The target is the bacterial addiction module antidote protein of the HigA family.

Target sequence: MPMHNPVHPGRILKEEILEPLGISAAEAARRLKLKRGGLSRVLNEHAAVSPSLAIRLEMAGVSTARMWLKMQSAYDCAKERRKPAPNVQRLVPENDRAAGVHWPDS

Starting nanobody, numbered sequentially along the chain: QVQLVESGGGLVQPGGSLRLSCVASGFTFDGFGMNWFRQAPGKEREFVAGVNKFLDVTYYADSVKGRFTVSRDDAKNTVYLQMNSLKPEDTGVYYCKRLDLDTYTYLWGQGTQVTVSS

Modelled complex:
């Protein structure tokens, strides 16, 4: 049961890609055709990796867009789970197994 | 499950050499790197050296350039840190860190003690 918080993908981009390559945020923004400020917010974990950024990273040879979006989704979901749980009422009836819907136990 | 185990630490004289190993078990790493960090008593953990297989690069903190070399053996799922010309300021616990692609968290090993003293 993983209880750890996923690393923000912007930190992964900074620490696993840009720093090893010796590429500054300014140079990365230029090559990715992004505004420097927008990219900087992502690298500092203040903005999400968008589908646009994920595709640009793929085009630039840095993993796949799917991988970047999976990392962002994991981060966002973990962050949301740390909030107080809202009192959500079911949309699917309690006896809906006859309707063919089965959710994972965990 | 996925674990990182450092080994190869010990007591060595100034000017000596040590070779550290970091073995990953539980799954095969794909495209992201592994980094070595160290921590002296009462200080924050600091970056030492890293290797990124996907980018085919190695990189080093300024304080260790020319003295330390990182390498990898993919068949053994192992990364090495060759430490030459060791100095007392290299003393500390050495950790390896890797991104876990199942959980998207950084994994840390338990650390291995390196002591440089005459």
């Amino acid at each position: 049961m993983p209880m750890h918080n996923p690393v923000h993908p912007g930190r992964i981009l900074k620490e696993e890609i840009l720093e090893p390559l010796g590429i500054s945020a300014a140079e990365a923004a230029r090559r990715l055709k992004l505004k420097r400020g927008g990219l900087s917010r992502v690298l500092n974990e203040h903005a999400a990796v968008s589908p646009s950024l994920a595709i640009r990273l793929e085009m630039a040879g840095v993993s796949t867009a799917r991988m970047w979006l999976k990392m962002q989704s994991a981060y966002d979901c973990a962050k949301e789970r740390r909030k107080p749980a809202p009192n959500v009422q079911r949309l699917v009836p309690e006896n809906d197994r006859a309707a063919g819907v089965h959710w994972p136990d965990s | 499950q996925v674990q990182l185990v450092e080994s190869g630490g010990g007591l060595v004289q100034p000017g000596g050499s040590l070779r550290l190993s970091c073995v990953a078990s539980g799954f095969t790493f794909d495209g992201f790197g592994m980094n070595w960090f160290r921590q002296a008593p009462g200080k924050e953990r600091e970056f030492v050296a890293g290797v990124n297989k996907f980018l085919d690069v190695t990189y080093y903190a300024d304080s260790v350039k020319g003295r330390f070399t990182v390498s990898r053996d993919d068949a053994k799922n192992t990364v090495y840190l060759q430490m030459n010309s060791l100095k007392p300021e290299d003393t500390g616990v050495y950790y390896c860190k890797r991104l876990d692609l199942d959980t998207y968290t950084y994994l840390w090993g338990q650390g291995t003690q390196v002591t440089v003293s005459s």

All structures and outcomes here come from computational prediction, not from measurement.

What happens when L55I and L99F are made together? The binder's Leu55, in CDR2, rests against target Ile17 and Leu21, while its Leu99, in CDR3, touches target Ile12.

Prediction: The mutant ranks about level with the starting design, which remains the parent. Ile55 keeps only target Leu21, whereas Phe99 spreads across target Val7, Ile12 and Met71. Gains and losses may cancel, though neither replacement is tested alone.

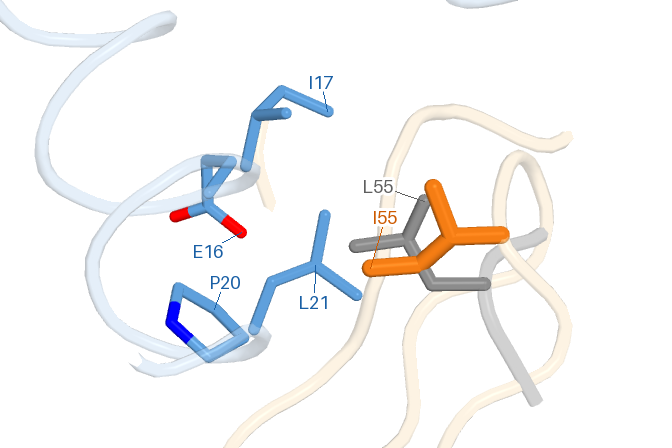
L55I beside target Glu16, Ile17, Pro20 and Leu21, with the old side chain gray, the new one orange and target residues blue. Each close-up shows one of several predicted models, with close polar atoms joined by dashes; some don't hold up in repeat predictions, and the text doesn't count them.

How about K97V? The binder's Lys97, in CDR3, forms a salt bridge with target Glu15.

Prediction: Predicted binding is far weaker, and no reliable pose emerges. Valine has neither the charge nor the reach to pair with a glutamate, which may explain the loss.

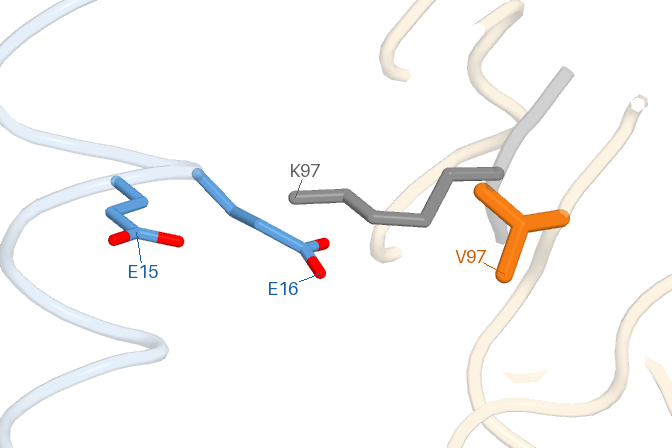
K97V near target Glu15 and Glu16.

What does Y106G do? Tyr106, in the binder's CDR3, lies against target Val7 and hydrogen-bonds to target Glu15 and Glu16.

Prediction: This mutant ranks far lower, and its placement on the target is uncertain. Glycine probably fails to supply both the packing surface and the hydrogen-bond donor.

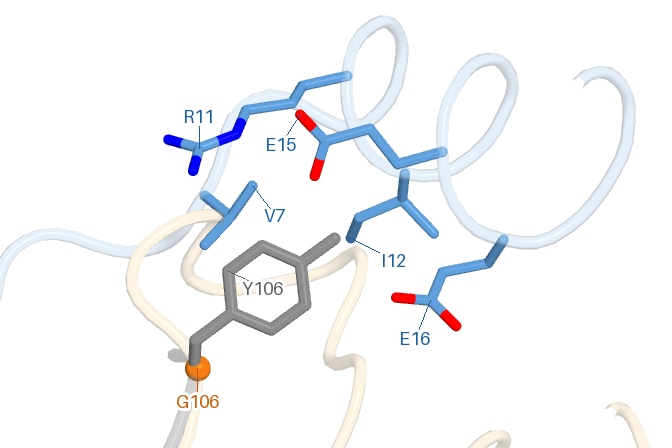
Y106G laid onto the parent's pose, with target Val7, Arg11, Ile12, Glu15 and Glu16.

And Y106S, which exchanges that same tyrosine, with its packing and hydrogen bonds, for serine?

Prediction: The replacement is predicted to destabilize the complex greatly, again without a dependable pose. A hydroxyl alone seems insufficient without the ring that packs and carries it toward the target.

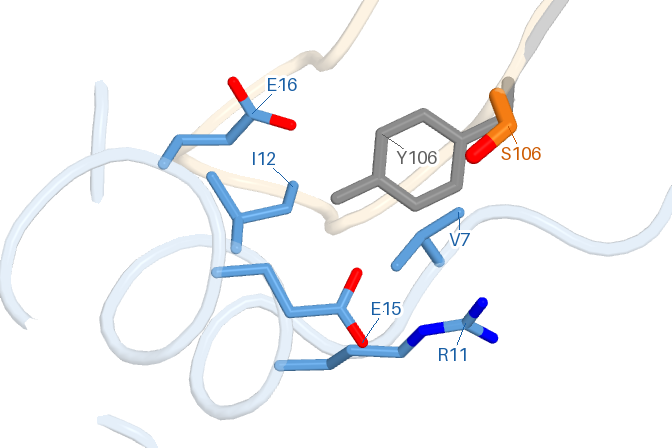
Y106S laid onto the parent's pose, with target Val7, Arg11, Ile12, Glu15 and Glu16.

What follows from V57I? The binder's Val57, in CDR2, sits against target Pro20.

Prediction: Predicted binding is stronger, and this mutant becomes the parent. Ile57 keeps target Pro20 and adds Leu21, so one extra carbon probably covers this nonpolar stretch of helix more fully.

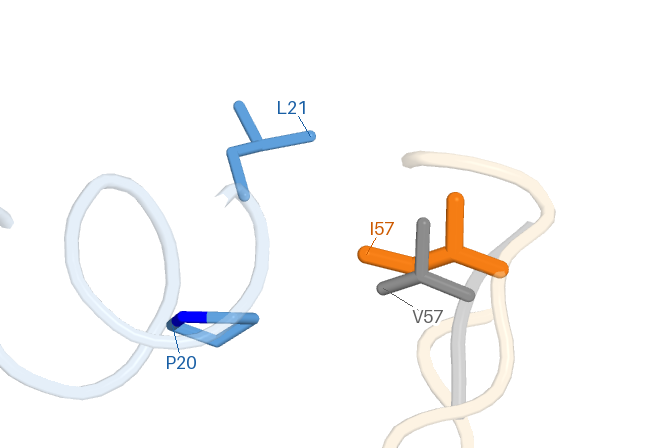
V57I beside target Pro20 and Leu21.

Now consider F54N. The binder's Phe54, also in CDR2, contacts target Gly61, Val62 and Ser63. How does the mutant compare?

Prediction: It ranks higher, and F54N is carried forward. Asn54 has no lasting contact with the target. Elsewhere the backbone of binder Gly33 gains a hydrogen bond to target Glu16, while binder Asn52 loses its bond to the Glu16 backbone and binder Tyr106 its bond to target Glu15. Removing the ring may let the loops settle more favorably, but the contacts alone do not explain the gain.

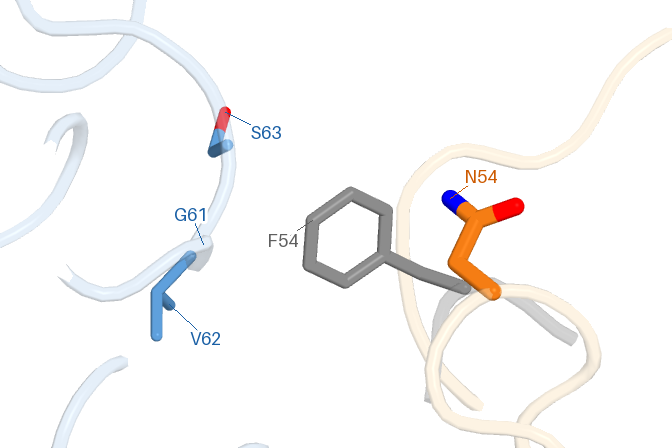
F54N near target Gly61, Val62 and Ser63.

What if N35H and Y59R come together? The binder's Asn35, in CDR1, only grazes target Glu16, and its Tyr59, in CDR2, lies on target Pro20.

Prediction: The pair ranks lower than the parent. His35 hydrogen-bonds to target Glu16, and Arg59 still meets Pro20. Losing a flat ring against the proline could outweigh the new bond, but the two effects cannot be separated.

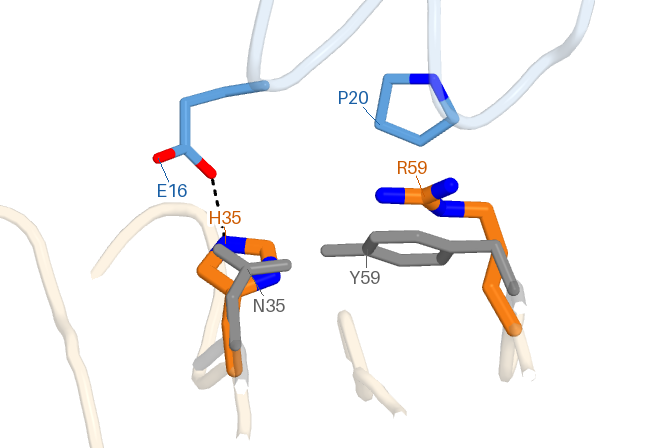
N35H and Y59R with target Glu16 and Pro20.

How does F32Y fare? Phe32, in the binder's CDR1, nestles among target Ile12, Glu16, Ile17 and Met71.

Prediction: Predicted binding is much weaker. Of those partners Tyr32 keeps only Glu16, suggesting that the largely nonpolar site cannot accommodate a hydroxyl. Binder Lys97 and Tyr106 regain polar contacts with target Glu15, which evidently do not compensate.

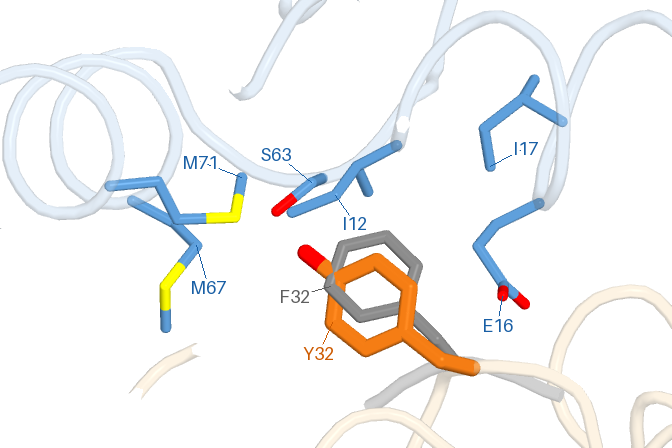
F32Y among target Ile12, Glu16, Ile17, Ser63, Met67 and Met71.

What about I57Y, where the binder's isoleucine covers target Pro20 and Leu21?

Prediction: The mutant ranks far below the parent. Tyr57 touches target Leu21 but loses Pro20, which both valine and isoleucine reach. The spot seems to suit a compact, branched side chain better than a long ring.

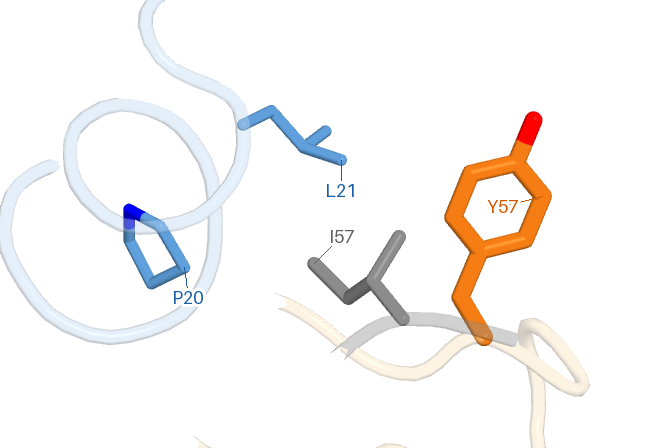
I57Y beside target Pro20 and Leu21.

What comes of T103Y? Thr103, in the binder's CDR3, contacts His4 in a loop of the target.

Prediction: The ranking is essentially unchanged, so the parent stays. Tyr103 also meets only target His4, and its extra bulk appears to find nothing more to grip.

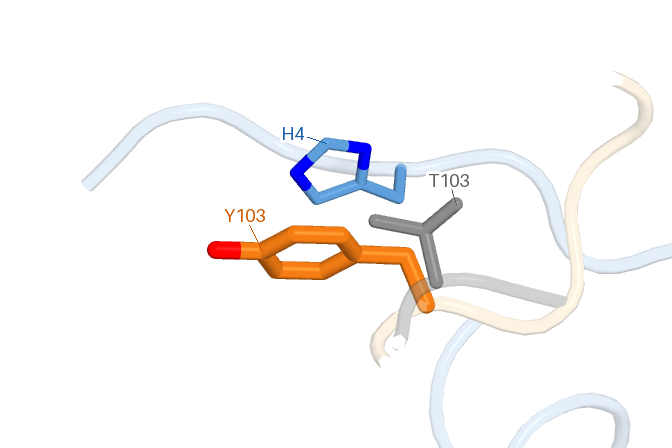
T103Y beside target His4.

Suppose K97R accompanies Y106D. In this parent, binder Lys97 just brushes target Glu15 and Glu16, while binder Tyr106 lies on target Val7 and hydrogen-bonds to Glu16. What results?

Prediction: Together they are predicted to destabilize the complex severely, leaving no trustworthy pose. Aspartate removes the ring and would bring negative charge near the target's glutamates. That fits the other losses at position 106, though Arg97 may contribute too.

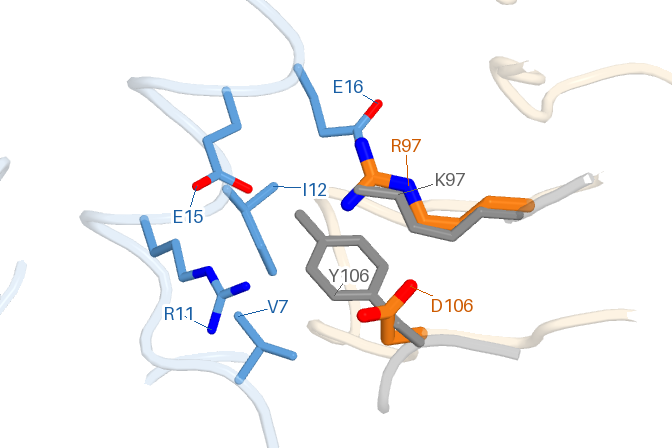
K97R and Y106D laid onto the parent's pose, with target Val7, Arg11, Ile12, Glu15 and Glu16.

Where do F29S and Y104F lead? The binder's Phe29 has no persistent target contact. Its Tyr104, in CDR3, forms a backbone-to-backbone hydrogen bond with target Val7 and leans on target Met71 and Ala74.

Prediction: The mutant ranks higher, and both replacements pass into the new parent. Ser29 also stays clear of the target. Phe104 preserves the old contacts and adds target Met67 and Lys70. Without its hydroxyl the ring may sit better on this helix, although an indirect effect of Ser29 remains possible.

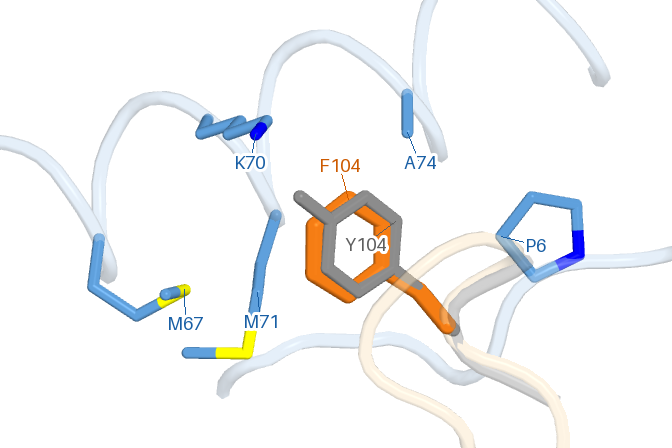
Y104F with target Pro6, Met67, Lys70, Met71 and Ala74.

What is the effect of G33W? Gly33, in the binder's CDR1, makes only marginal contact with target Glu16.

Prediction: Predicted binding is far weaker. Trp33 reaches target Ile17, but binder Phe32 loses target Glu16, and binder Leu55 shifts from target Ile17 and Leu21 to Gly61 and Val62. The large ring probably crowds its neighbors out of place.

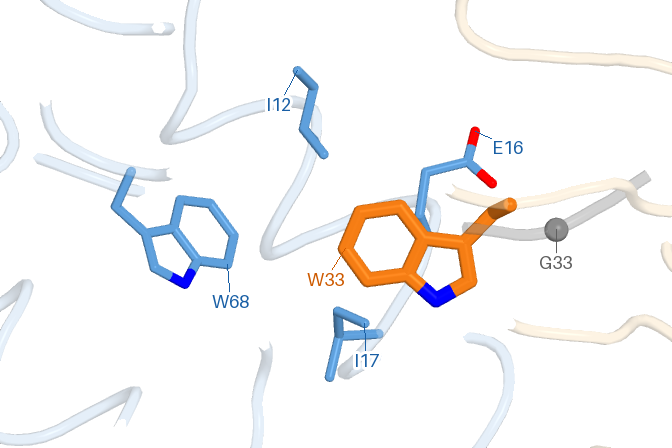
G33W among target Ile12, Glu16, Ile17 and Trp68.

How does Y59L compare, given that the binder's Tyr59 rests on target Pro20?

Prediction: It ranks much lower. Leu59 still touches target Pro20, so the list of partners gives no explanation. Aromatic faces often stack well on proline, and leucine may be a poor substitute.

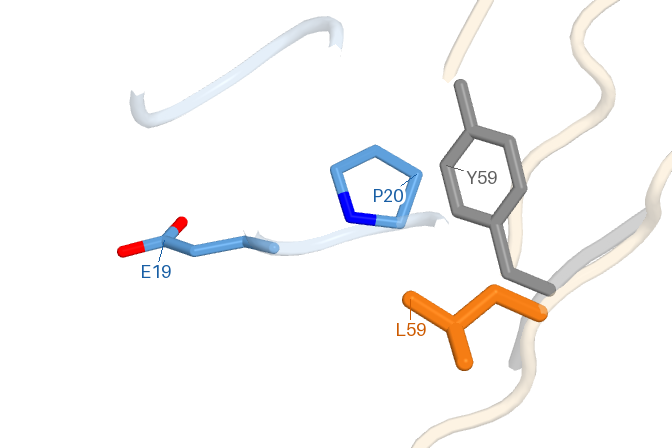
Y59L near target Glu19 and Pro20.

What happens with N35T? In the current parent, binder Asn35 hydrogen-bonds to target Glu16.

Prediction: Predicted binding is about the same, and the parent is kept. Thr35 holds no steady target contact, but binder Lys97 gains a salt bridge with target Glu16, perhaps making up for the lost bond.

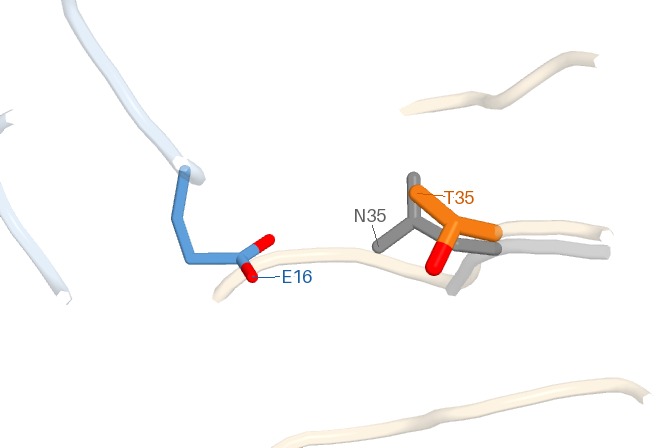
N35T near target Glu16.

And what of Y59W, replacing the binder's tyrosine on target Pro20 with tryptophan?

Prediction: The mutant ranks alongside the parent and is not adopted. Trp59 stays on target Pro20, while binder Phe32 adds target Ser63 and Met67, and binder Lys97 pairs with target Glu16, to no net benefit. Set beside leucine and arginine, this suggests that an aromatic face is what position 59 needs.

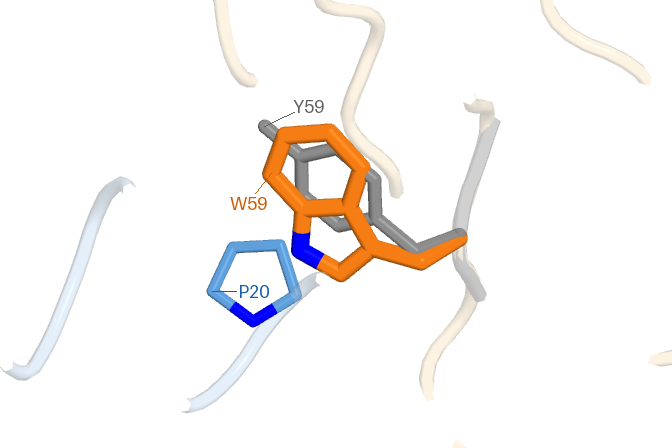
Y59W beside target Pro20.

The best design overall carries F29S, F54N, V57I and Y104F. It ranks far higher than the start, and its interface is predicted with moderate confidence.

Final sequence: QVQLVESGGGLVQPGGSLRLSCVASGFTSDGFGMNWFRQAPGKEREFVAGVNKNLDITYYADSVKGRFTVSRDDAKNTVYLQMNSLKPEDTGVYYCKRLDLDTFTYLWGQGTQVTVSS

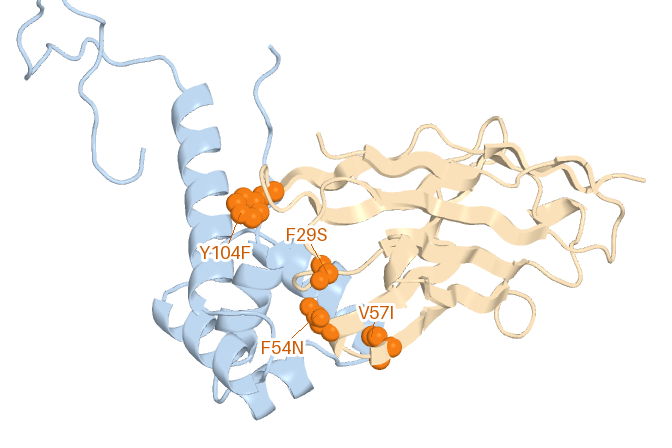
The whole final complex, with the target pale blue, the binder pale orange and side chains that differ from the start as orange spheres.

What, then, does this target want? The predictions favor close nonpolar packing around its Glu16. On the binder, that means phenylalanine at 32 against target Ile12, Ile17 and Met71, isoleucine at 57 over target Pro20 and Leu21, and an aromatic ring at 59 on Pro20. In CDR3 they favor Tyr106, bridging target Val7 and Glu16, and Phe104, tested only alongside Ser29, on the helix from target Met67 to Ala74. Lys97 is worth keeping, although its starting salt bridge does not persist and it ends near the like charge of target Arg11.

Binder position 54 does better with asparagine than phenylalanine, while 35 and 103 tolerate some change. The predictions argue against a hydroxyl on the ring at 32, large rings at 33 or 57, leucine at 59, valine at 97 and small side chains at 106.